Q: How can a small protein hold on to a surface where greasy methionines and aromatic rings lie among acidic side chains? The target is Activator of Hsp90 ATPase homologue 1/2-like C-terminal domain-containing protein, and the binder is a 94-residue minibinder.

Target: MMLDPKTDLSFTRRLAAPRALIWECWTSPDHIPHFFIPAPHQVTRCDIDLRVGGRFNTTFLVEGQEMENTGVYLEVVPQTRLVFTDGYSEGWKPAPDPFMTAILDLEDDGAGGTLYTATARHRSPEARKSHEDMGFHDGWGTVADQLERYAQSLS

Starting binder: SLTIEEKAEEFLSRSVDDQEESFLRGFPLDDEDSQEAYRLIQELKKAEKAGDKKKAKKLKKKLRKVLKKVFKRREEGAVGYLKAMLDRKRGRGR

A: It has to cover nonpolar surface without stranding charged groups away from water. The starting binder approaches mainly with its fourth helix. Every structure and every gain, loss or tie described here is a computational estimate.

Q: What happens with A78Y, K89R and R90H together in that helix?

A: Predicted binding is greatly reduced. Originally, A78 rests against the target's P38, D138 and T142, K89 meets its M67 and E68 backbone, and R90 hydrogen-bonds to its Q65. The new design has no reliable placement, so no single change can be blamed.

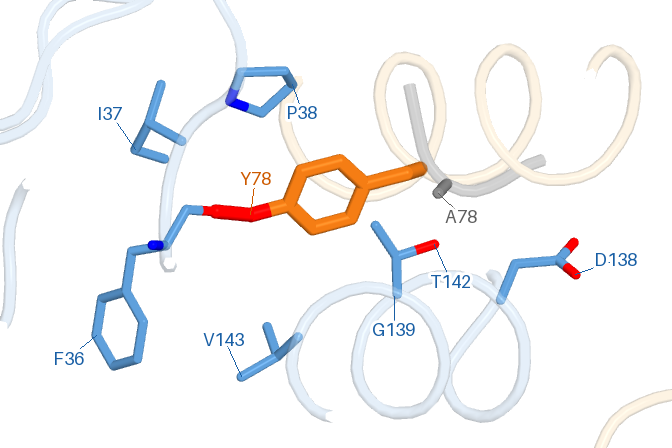
A78Y near the target's P38, D138 and T142, with the old side chain gray, the new one orange and target residues blue. Each close-up shows one of several predicted models, with close polar atoms joined by dashes; only those that persist from model to model count as bonds in the text.

Q: And A78I alone?

A: The modelled interaction gets much weaker, again without a dependable pose. The likely reason is that alanine's methyl group sits close against the target, leaving little room for branched isoleucine.

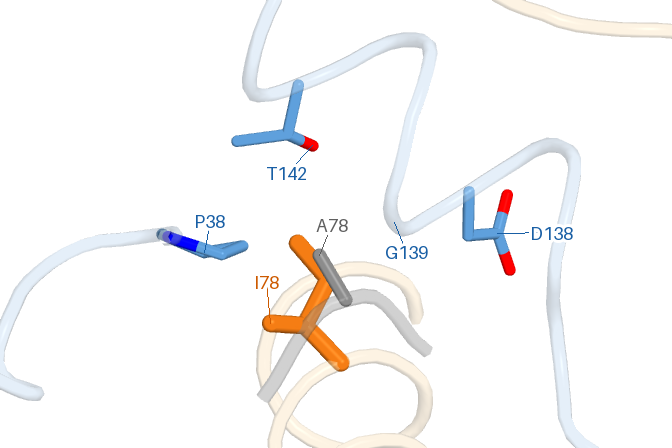
A78I beside the target's P38, D138, G139 and T142.

Q: What about M85F, further along the helix?

A: Predicted binding is essentially unchanged. Methionine lies on the target's M67 and M134, and the ring also reaches its F60 and F99. This greasy patch seems to accept a larger group without rewarding it. The starting design remains the current lead.

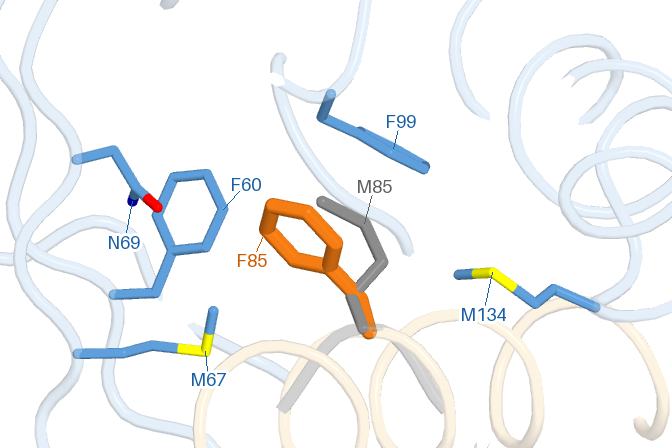
M85F among the target's F60, M67, F99 and M134.

Q: How does F27R, in a binder loop, fare?

A: Predicted binding is improved, and this becomes the current lead. Phenylalanine has no lasting target contact, whereas arginine forms a salt bridge with the target's D138. That pairing may explain the gain, although R27 also comes near the target's positive R13, and the binder's R74 gives up its own bridge to D138.

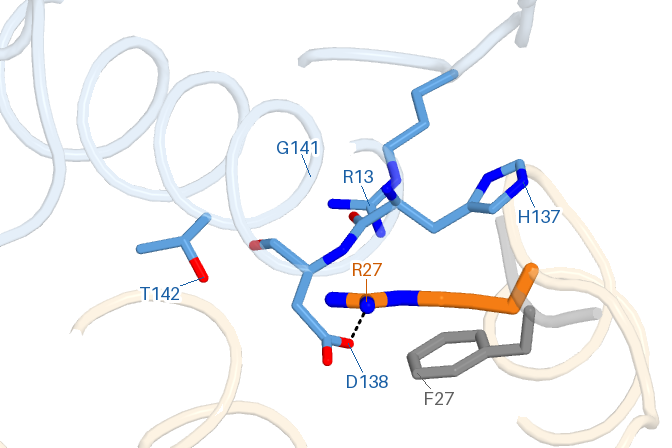
F27R with the target's R13, H137 and D138.

Q: What if S34E, V79H and M85L are added?

A: The modelled interaction gets stronger, so the current lead now carries these along with F27R. Position 34, in the third helix, makes no steady contact either way. V79's backbone hydrogen bond to the target's H41 gives way to H79 bonding to the A39 backbone and resting on P40. L85 keeps the target's M67 and M134 and adds F99. Meanwhile, the binder's R27 loses its bridge to D138 and settles against H137. The credit cannot be divided among the changes.

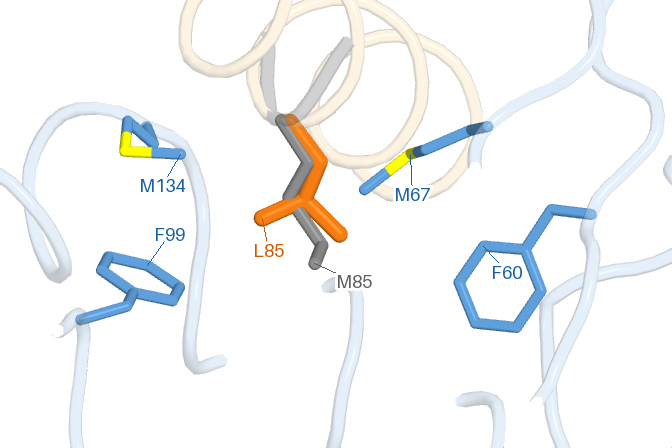
M85L with the target's F60, M67, F99 and M134.

Q: What do E10F, A78I and L86I do?

A: They greatly reduce predicted binding. Position 10, in the first helix, stays off the target. I86 keeps the target's V62 but trades Q65 for M67, and I78 adds D138 to alanine's P38 and T142. Given its earlier result alone, A78I is the main suspect.

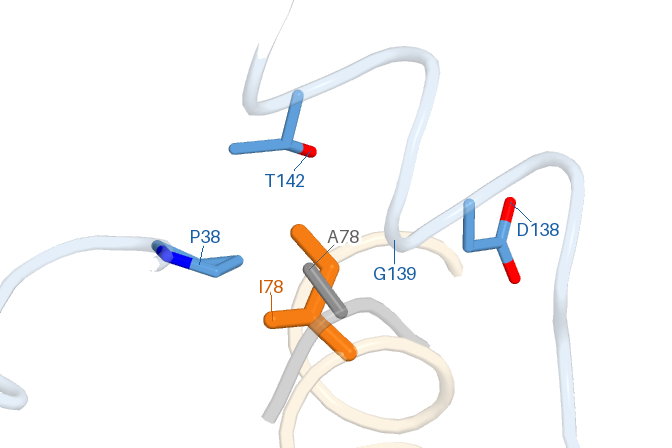
A78I near the target's P38, D138 and T142.

Q: And L82K, in the fourth helix?

A: The modelled interaction gets weaker. Leucine nestles among the target's I37, P38, H41 and V62, while lysine keeps only P38, hydrogen-bonding to its backbone. That bond probably cannot repay the lost packing and the cost of bringing a charge into a largely nonpolar spot.

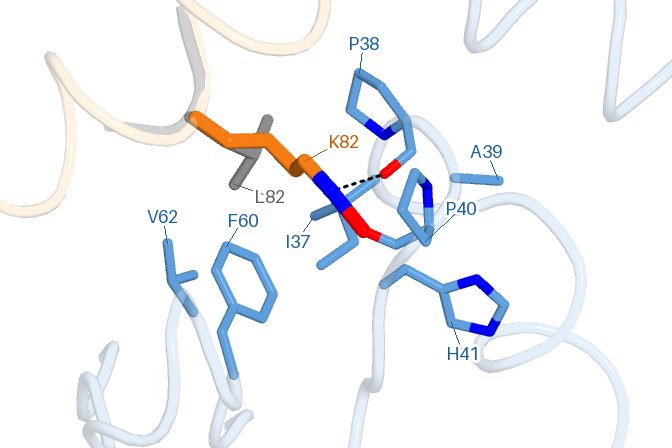
L82K with the target's I37, P38, H41 and V62.

Q: How about A78N?

A: Predicted binding is reduced. Asparagine retains the target's P38 and T142 and hydrogen-bonds to the latter, while the binder's K83 loses its salt bridge to the target's E63. As with isoleucine, extra bulk may be the trouble, even when it brings a hydrogen bond.

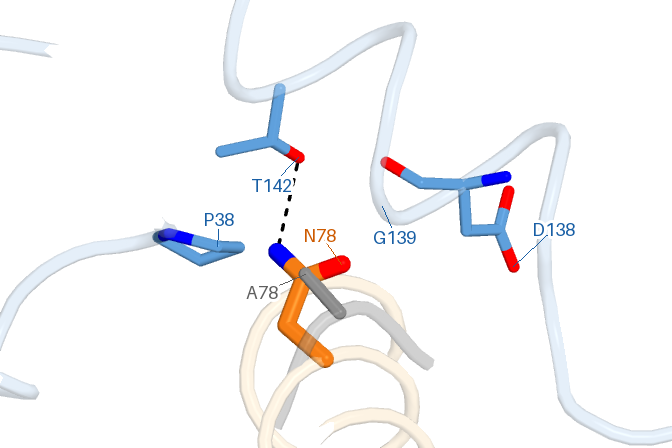
A78N beside the target's P38 and T142.

Q: What comes of L86F?

A: The modelled interaction is about as strong as before, and the change is not kept. Leucine touches the target's V62 and Q65, and the ring shifts to Q65 and M67. The binder's L82 loses P38 and its L85 loses M67, so gains and losses may roughly cancel.

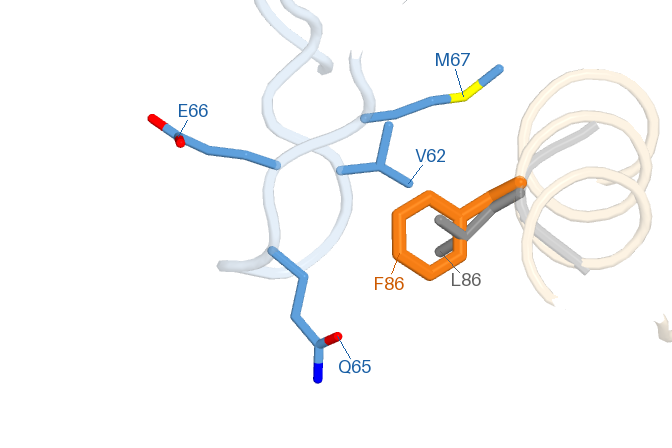
L86F with the target's V62, Q65 and M67.

Q: What about E21H, R27N and R74F together?

A: Predicted binding is sharply reduced. H21, in the second helix, still leans on the target's R14 but lacks glutamate's salt bridge to it. N27 preserves arginine's hydrogen bond to the target's H137, and position 74 only grazes the target before and after. The lost bridge is a plausible cause, but all three changes remove a charge and none is isolated.

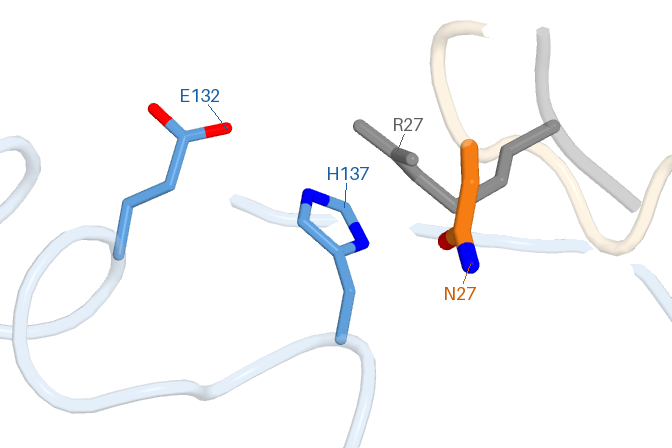
R27N near the target's E132 and H137.

Q: And A84G, back in the fourth helix?

A: This makes the modelled interaction weaker. Alanine's methyl group sits on the target's M134, which glycine hardly reaches, and the binder's R25 also loses its bridge to the target's D145. Glycine probably costs both packing and helix stability.

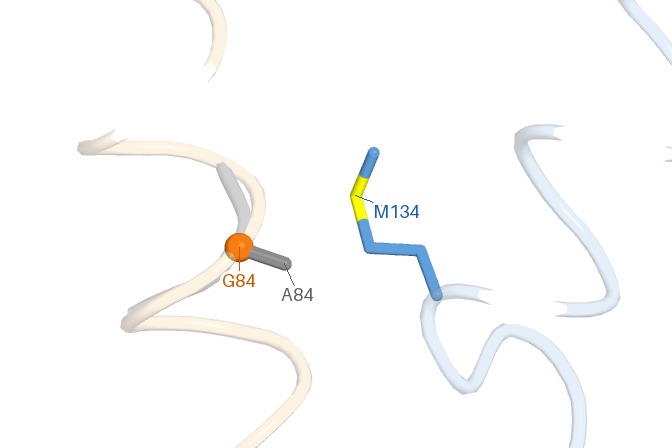
A84G beside the target's M134.

Q: What follows from E21D, A78I and Y81L?

A: A large reduction in predicted binding, with no trustworthy pose. In the current lead, E21 pairs with the target's R14, and Y81 hydrogen-bonds to its H131 and W140. Leucine cannot make those side-chain bonds, but A78I is damaging by itself, so this design says little about the other changes.

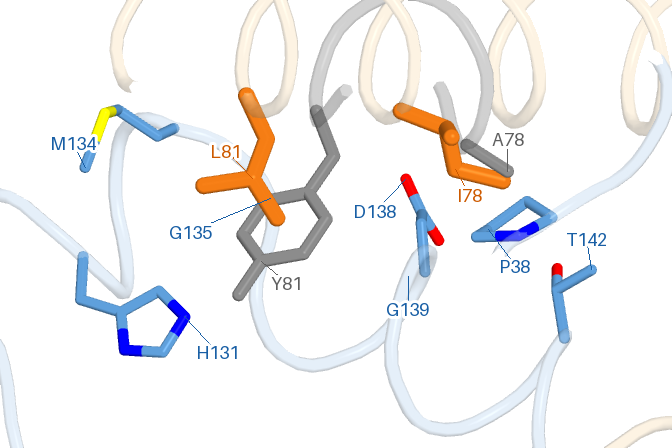
Y81L and A78I with the target's P38, H131, M134 and T142.

Q: How do A78Y, A84M and R88E fare?

A: The modelled interaction becomes far weaker. Y78 reaches beyond alanine's contacts to the target's I37, G139, V143 and F36 backbone, and M84 stays on M134. E88 forfeits arginine's salt bridge to the target's D97, its bond to the P98 backbone and its contact with F99. Charge reversal and crowding at 78 could both contribute.

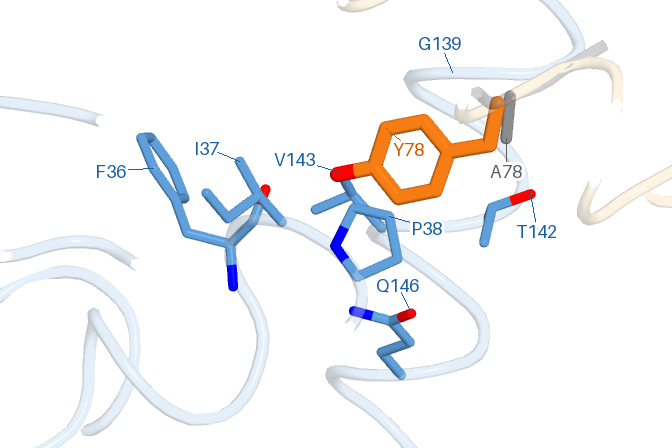
A78Y with the target's F36, I37, P38, T142 and V143.

Q: What about E10M, A84T and R90F?

A: Predicted binding is reduced. M10 just brushes the target's R149, T84 keeps alanine's contact with M134, and F90 lies on E66 and M67, whereas arginine skims Q65. The binder's R88 loses its bond to the target's P98 backbone, but the contacts single out no cause.

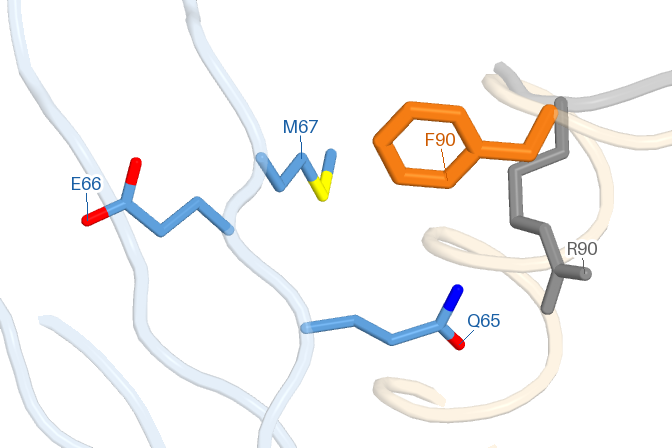
R90F with the target's Q65, E66 and M67.

Q: And Y81D on its own?

A: The modelled interaction gets much weaker. Tyrosine fits among the target's H131, M134, G135, F136, G139 and W140, hydrogen-bonding to the histidine and tryptophan. Aspartate reaches only M134 and G135, with a backbone bond to M134. It probably leaves the pocket unfilled while adding negative charge to an already acidic region.

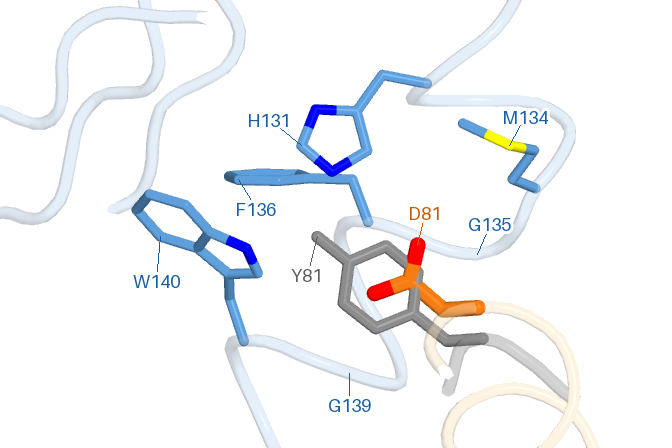
Y81D with the target's H131, M134, G135 and W140.

Q: What does R73K do, earlier in that helix?

A: Predicted binding is practically unchanged, so the current lead stays. Arginine forms a salt bridge with the target's D138, which lysine scarcely touches. The binder's R27 takes up a bridge to D138, perhaps compensating.

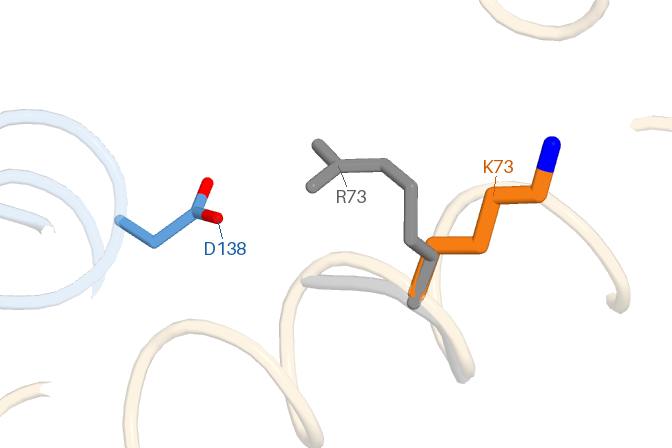
R73K near the target's D138.

Q: What about R90F by itself?

A: It makes the modelled interaction weaker. Arginine only skims the target's Q65, and phenylalanine does little more at Q65 and E66, so the local contacts do not explain the loss. An exposed position near acidic E66 may simply suit a positive side chain better.

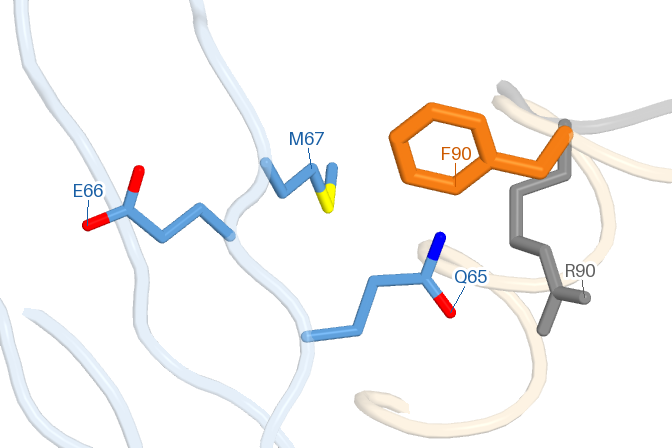
R90F near the target's Q65, E66 and M67.

Q: Which design comes out best overall?

A: The one carrying F27R, S34E, V79H and M85L. Its predicted binding is greatly improved over the start, and its interface is modelled with confidence.

Final binder: SLTIEEKAEEFLSRSVDDQEESFLRGRPLDDEDEQEAYRLIQELKKAEKAGDKKKAKKLKKKLRKVLKKVFKRREEGAHGYLKALLDRKRGRGR

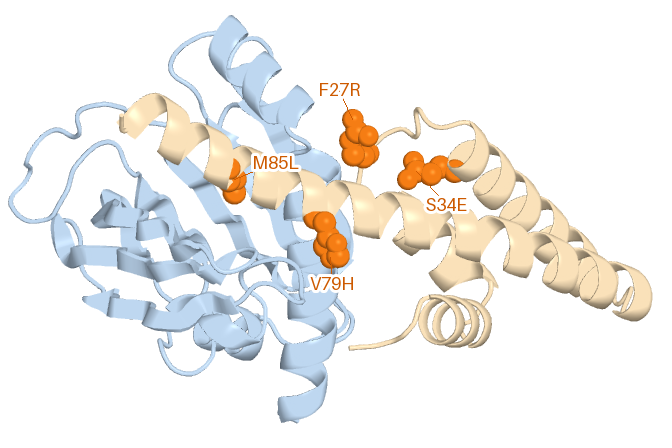
The final complex, with the target pale blue, the binder pale orange and side chains that differ from the start as orange spheres.

Q: So what does this target want from a binder?

A: The predictions favor a helix with a closely fitted, largely nonpolar face. Binder position 81 is best served by tyrosine, filling the pocket by the target's H131 and W140, and 82 by leucine against I37, P38 and V62. Alanine suits 78, facing P38 and T142, and 84, on M134. Positions 85 and 86 tolerate more than one hydrophobic shape. The best design has leucine at both and histidine at 79, though L85 and H79 are never tested separately.

Around that face, the predictions favor arginine over phenylalanine at 27 and 90, while 73 accepts arginine or lysine. The best design also pairs the binder's E21 with the target's R14, and its R88 with D97; these bridges look worth keeping, though the evidence comes only from combined changes. The predictions argue against larger side chains at 78, aspartate at 81, lysine at 82 and glycine at 84.